The target is a helix-turn-helix domain-containing protein from Terrisporobacter, or possibly one domain of it. The site was a patch of helix and loop mixing hydrophobic and acidic side chains, and the binder was a 124-residue nanobody, numbered sequentially rather than by an antibody scheme.

Target sequence: MKNNLKALRSKFDFTQQDIADYIGISKTTYQYKEAGEKQFKVNEAKKISELFNMTIDDIFFGEQVIFK

Starting nanobody: QVKLEESGGGLVQAGGSLRLSCAASERSSSILRMAWFRQAPGAEREFVAVILWPGGSTYYADSVKGRFTISRDNAKVTVYLQMNNLKREDTAVYFCAVQTPAGTRSDPEDYPYWGQGTQVTVSS

The two are predicted to dock like this:
Amino acid sequence: MKNNLKALRSKFDFTQQDIADYIGISKTTYQYKEAGEKQFKVNEAKKISELFNMTIDDIFFGEQVIFK
Amino acid sequence: QVKLEESGGGLVQAGGSLRLSCAASERSSSILRMAWFRQAPGAEREFVAVILWPGGSTYYADSVKGRFTISRDNAKVTVYLQMNNLKREDTAVYFCAVQTPAGTRSDPEDYPYWGQGTQVTVSS
Repeated sequence: MKNNLKALRSKFDFTQQDIADYIGISKTTYQYKEAGEKQFKVNEAKKISELFNMTIDDIFFGEQVIFK
Repeated sequence: QVKLEESGGGLVQAGGSLRLSCAASERSSSILRMAWFRQAPGAEREFVAVILWPGGSTYYADSVKGRFTISRDNAKVTVYLQMNNLKREDTAVYFCAVQTPAGTRSDPEDYPYWGQGTQVTVSS
């Protein structure tokens, strides 16, 4: 997986529309970004971090990125 | 801390309607979901309906879908439950709950803040 958003969204019972509304973008744009076809802006990533109460690293780079 | 106060419960005949209210005592930008749960005598607390505070999307238990409507007043930090076509099975204590931070939408364990409950009794 390119990021953990699909798993987190499913775990916490959000629709794609719910997260799109939360960060202030269209559902279609959110779908592209969740799929890794477009990048999230910094302010969008920060809002997602606040929504899940998790770090950007854990959400976007968890098991896929070596930290150090 | 979020303090919650429910109102609007009472006795109503089957087929009737009631409107419940739940006011949060504190304005909080961290409220994620406000939900209604209910508990019948001898049963576990069960999910009824929820509104996601950002964006206002709603979700309902299958047993109440089409009969109950959850709504909100953002300025008053108040959630409402319009209950129509009430059935004897709807008899329960109805609890308002607040979720912050994120958890599952229907698990009572993911809601840290609860009101004291308001009794709804549906007679035949």

All structures and outcomes here were predicted by computation, and none was measured.

At the start, the nanobody's Leu32 and Leu52 lay against target Phe14, Pro54 against Tyr22, and Ala102 against Phe12. Its Arg33 hydrogen-bonded to the backbone of target Phe12 and Asp13, Ser57 to Asp18, and Arg105 to Asp13. Mutations always refer to the nanobody, and each variant was made from and compared with the running best.

With A102S and G103R together in CDR3, predicted binding was weaker. Ala102 had rested on target Phe12, which Gly103 only grazed, and the variant had no reliable pose. Either the added hydroxyl or the long, charged arginine could have been responsible.

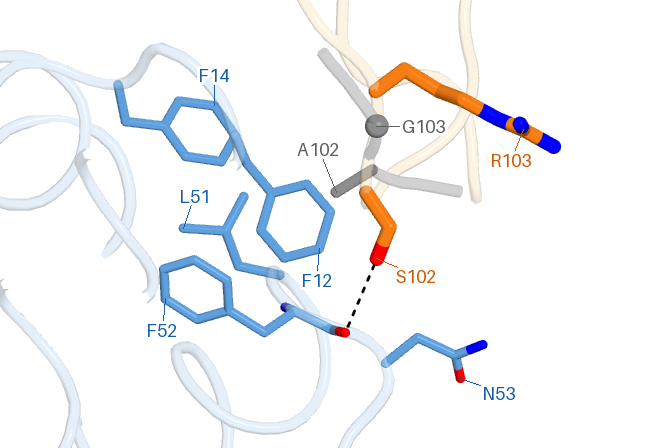
A102S and G103R near target Phe12, Phe14 and Leu51, with old side chains in gray, new ones in orange and target residues in blue. These views use one predicted model apiece and draw its polar contacts as dashes; the description keeps to bonds found in a majority of the models.

T104L, also in CDR3, improved predicted binding and became the running best. Threonine had only brushed target Lys11, Phe12 and Asp13, whereas leucine packed against Phe12, plausibly because a longer nonpolar side chain suits an aromatic ring. The nanobody's Ala102 gained packing and a backbone-to-backbone hydrogen bond with target Leu51, and Leu32 reached Tyr22, although Arg105 lost its hydrogen bonds to Asp13.

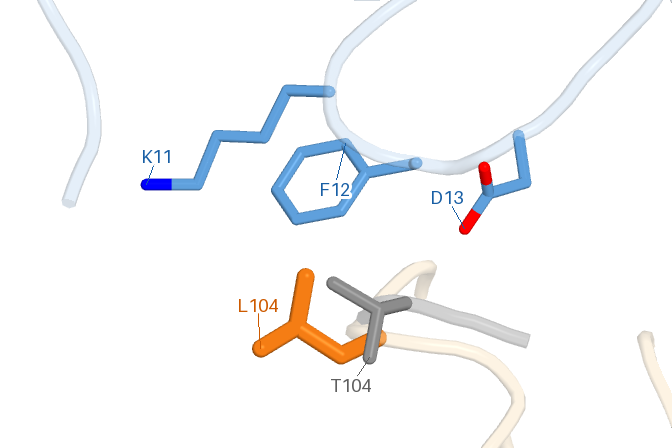
T104L beside target Lys11, Phe12 and Asp13.

G103A sent computed binding sharply down. This CDR3 glycine had hardly met target Phe12, yet one added methyl group left no dependable pose. The loop may need a backbone shape that glycine adopts most easily, or may lack room for a side chain.

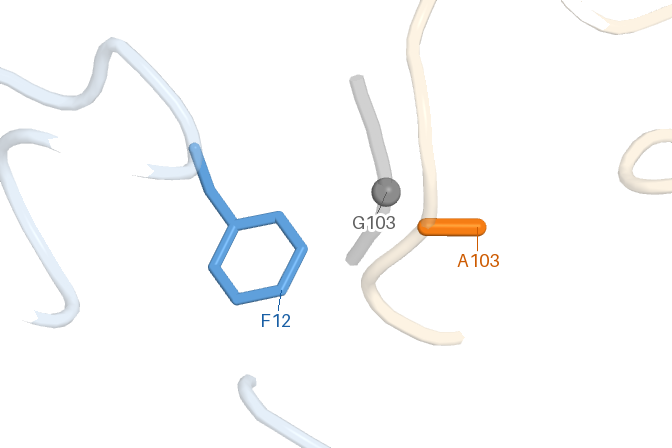
G103A next to target Phe12.

Combining L32F in CDR1 with A102Q in CDR3 gave much weaker predicted binding. Leu32 had contacted target Phe14, Tyr22 and Leu51, while Ala102 nestled among Phe12, Phe14, Leu51 and Phe52. The complex could no longer be modelled with confidence. Both replacements were larger, so crowding was plausible, but neither could be singled out.

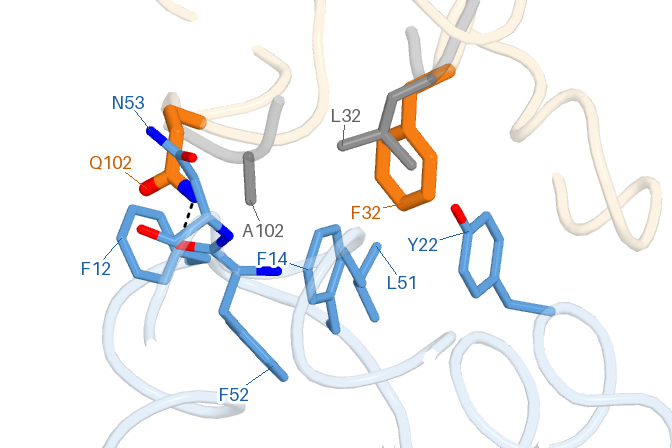
L32F and A102Q among target Phe12, Phe14, Tyr22, Leu51 and Phe52.

Predicted affinity increased with L32V, which was carried forward. The shorter CDR1 side chain kept target Phe14 and Leu51 but gave up Tyr22, and the nanobody's Ala102 lost its packing on Phe12. These losses did not explain the gain, though a compact hydrophobic residue may simply fit more easily.

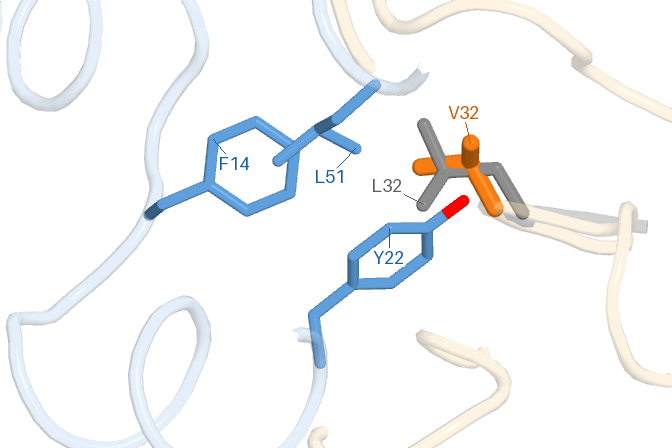
L32V with target Phe14, Tyr22 and Leu51.

The variant pairing R33H in CDR1 with S57N in CDR2 ranked far lower. Arg33 had hydrogen-bonded to the backbone of target Phe12 and Asp13 and lain against Phe14, while Ser57 had bonded to Asp18. No trustworthy pose emerged. Histidine lacks arginine's reach, but the pairing left each mutation's share unknown.

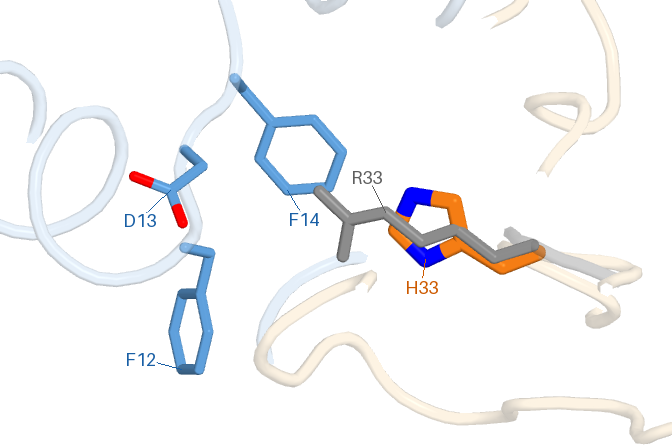
R33H near target Phe12, Asp13 and Phe14.

G103N greatly reduced predicted binding. In place of glycine's faint contact with target Phe12, there was no reliable pose to inspect. Asparagine can often adopt backbone angles favored by glycine, but it did not stand in for it in this CDR3 loop.

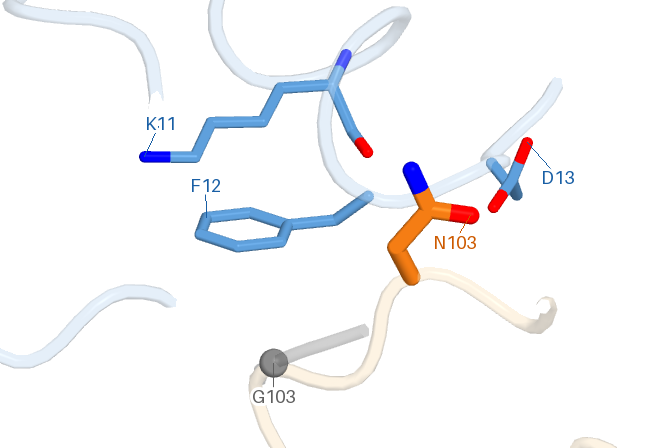
G103N, laid onto the earlier design's pose, near target Lys11, Phe12 and Asp13.

Computed binding went down with R33M alone. Methionine preserved this CDR1 position's packing on target Phe14 but could not donate arginine's hydrogen bonds to the Phe12 and Asp13 backbone, the likely cost. The nanobody's Arg105 also traded its salt bridge and packing with Asp13 for a hydrogen bond to that residue's backbone.

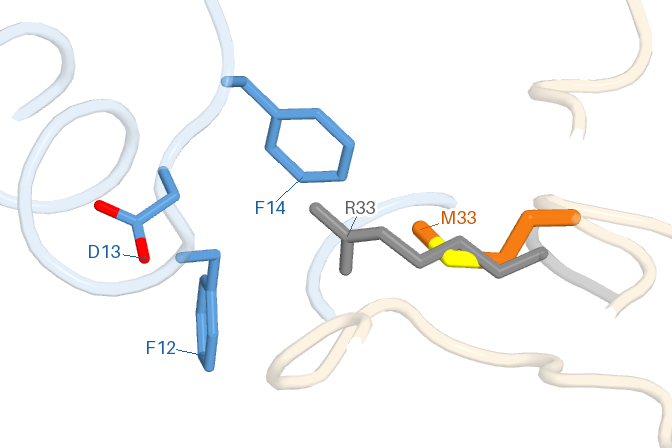
R33M against target Phe12, Asp13 and Phe14.

For L104D in CDR3, predicted affinity decreased. Aspartate only skimmed target Phe12, where leucine had packed. The nanobody's Ala102 regained Phe12, but Arg33 lost its bond to the Asp13 backbone. Like the original threonine, a short polar residue seemed a poorer partner for the ring, and its charge may also have been unwelcome near target Asp13.

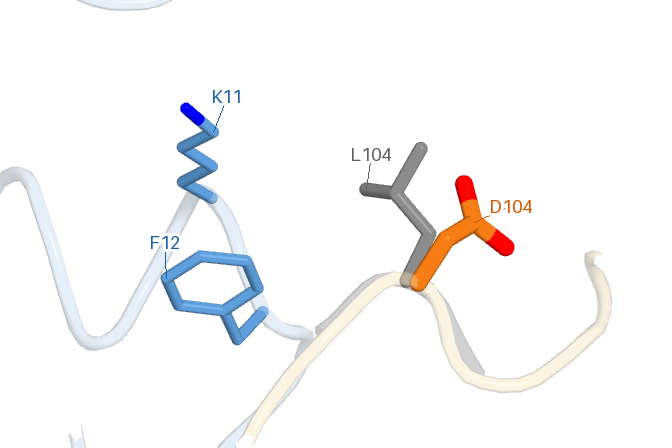
L104D beside target Lys11 and Phe12.

P54A in CDR2 and P101Y in CDR3 together made predicted binding stronger, and both entered the running best. Each kept its proline's partners: target Asp21 and Tyr22 for Ala54, and Asn53 for Tyr101. The nanobody's Ala102 recovered Phe12, while Arg33 lost its bond to the Asp13 backbone. Removing prolines may have let the loops settle, but neither mutation could be credited separately.

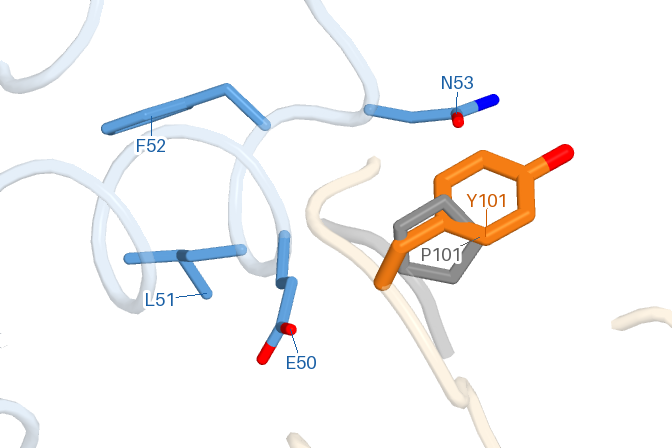
P101Y near target Glu50, Leu51, Phe52 and Asn53.

The L52I variant ranked higher and became the running best. Isoleucine in CDR2 contacted target Phe14 and Asp18 just as leucine had, and the nanobody's Arg33 regained its hydrogen bond to the Asp13 backbone. Branching closer to the main chain may have adjusted the fit around Phe14.

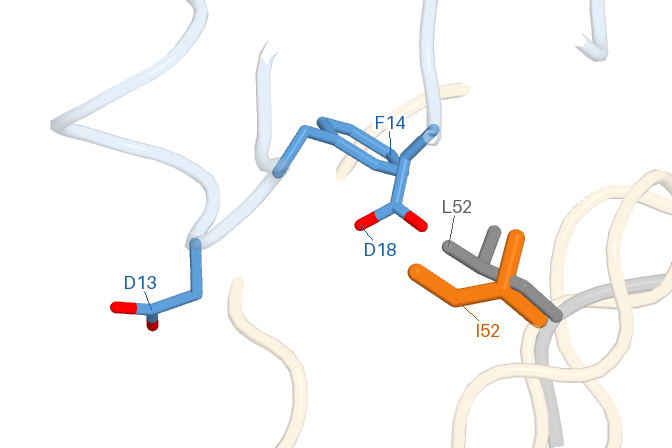
L52I with target Asp13, Phe14 and Asp18.

With G103T in CDR3, predicted binding was much weaker. This variant did hold a pose, in which threonine grazed target Phe12 as glycine had. The nanobody's Tyr59 gained a hydrogen bond to the Asp13 backbone and Arg33 lost one. The side chain added no packing and, like the others tried here, may have disturbed the loop.

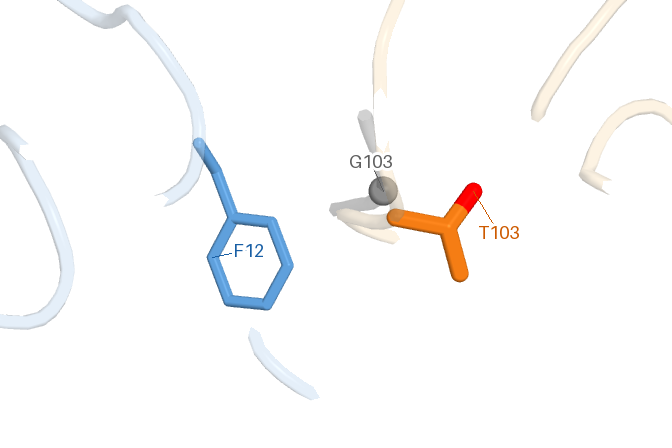
G103T next to target Phe12.

A102V lowered predicted affinity steeply. This CDR3 alanine had sat among target Phe12, Phe14, Leu51 and Phe52, its backbone hydrogen-bonded to that of Leu51. Valine gave no confident model, suggesting that the pocket was too tight for extra bulk even when it was hydrophobic.

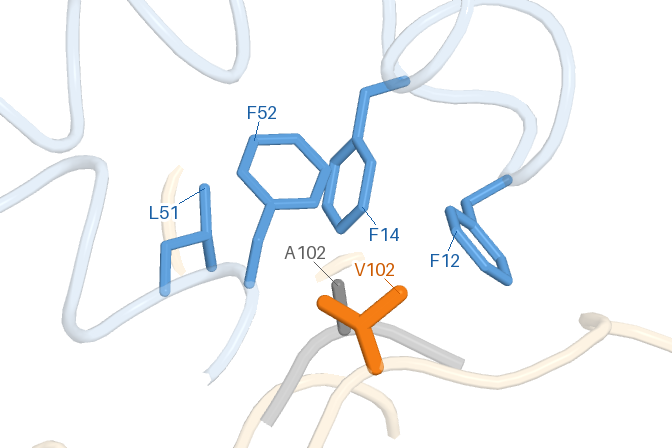
A102V among target Phe12, Phe14, Leu51 and Phe52.

When V32I in CDR1 accompanied A102V, computed binding again fell far below the running best. Val32 had shared target Phe14 and Leu51 with Ala102, and enlarging both left the pose uncertain. Since A102V alone had done the same, this showed only that isoleucine did not rescue it.

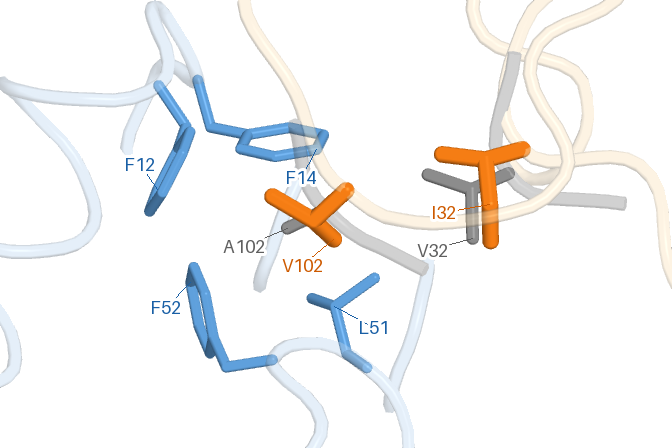
V32I and A102V near target Phe12, Phe14, Leu51 and Phe52.

Y101S left predicted binding essentially unchanged, and the running best kept tyrosine. Serine made only glancing contact with target Glu50, Leu51 and Asn53, where tyrosine had packed on Asn53. The ring therefore seemed dispensable at this CDR3 position, hinting that the earlier paired gain came from P54A or from removing Pro101.

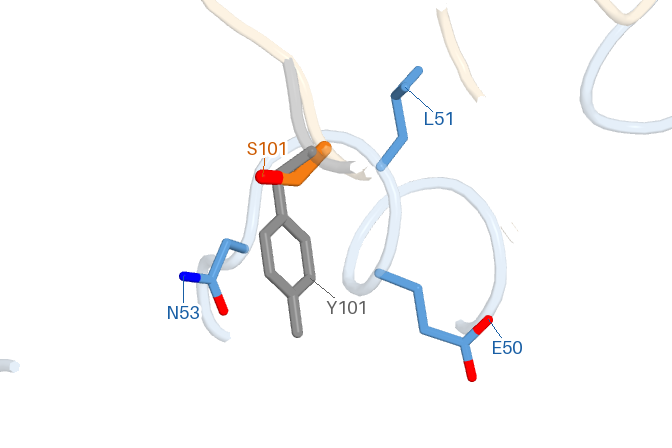
Y101S beside target Glu50, Leu51 and Asn53.

Predicted binding was greatly reduced by R33A. Alanine in CDR1 held no stable contact with the target, forfeiting both the backbone hydrogen bonds to Phe12 and Asp13 and the Phe14 packing that methionine had preserved. The nanobody's Ala102 also lost its packing on Leu51, and new contacts from Tyr59 to Asp13 did not compensate. Arginine's length and polar tip both appeared to matter.

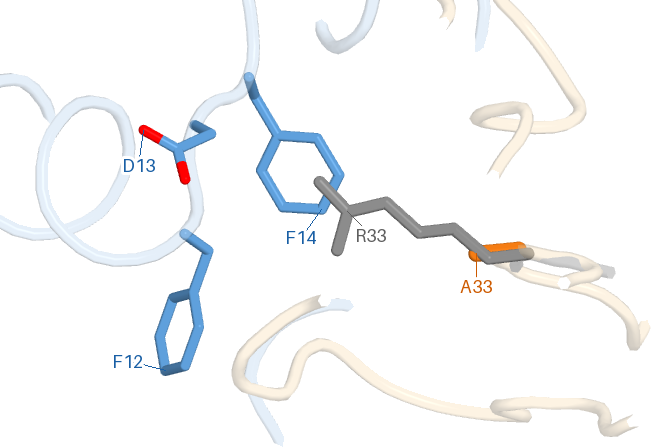
R33A near target Phe12, Asp13 and Phe14.

The best design overall carried L32V, L52I, P54A, P101Y and T104L. It ranked far higher than the start, and its interface was predicted with confidence.

Final nanobody: QVKLEESGGGLVQAGGSLRLSCAASERSSSIVRMAWFRQAPGAEREFVAVIIWAGGSTYYADSVKGRFTISRDNAKVTVYLQMNNLKREDTAVYFCAVQTYAGLRSDPEDYPYWGQGTQVTVSS

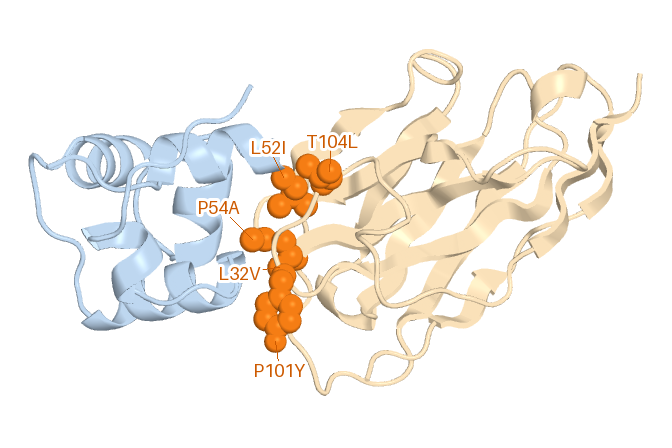
The whole final complex, with the target in pale blue, the nanobody in pale orange and side chains that differ from the start as orange spheres.

The predictions favored closely fitted hydrophobic side chains around the target's Phe12, Phe14 and Leu51. On the nanobody, that meant alanine at 102, backbone-bonded to Leu51, with valine at 32 and isoleucine at 52 against Phe14, and leucine at 104 against Phe12. They also favored Arg33, which both packed on Phe14 and bonded to the backbone of Phe12 and Asp13, and glycine at 103 despite its minimal contact.

Position 101 accepted tyrosine or serine. The nanobody's Ala54 on target Asp21 and Tyr22, Ser57 bonded to Asp18, and Arg105 salt-bridged to Asp13 completed the modelled interface, though none was tested alone. The predictions argued against extra bulk at 102, any of the side chains tried at 103, a short polar or acidic residue at 104, and giving up arginine at 33.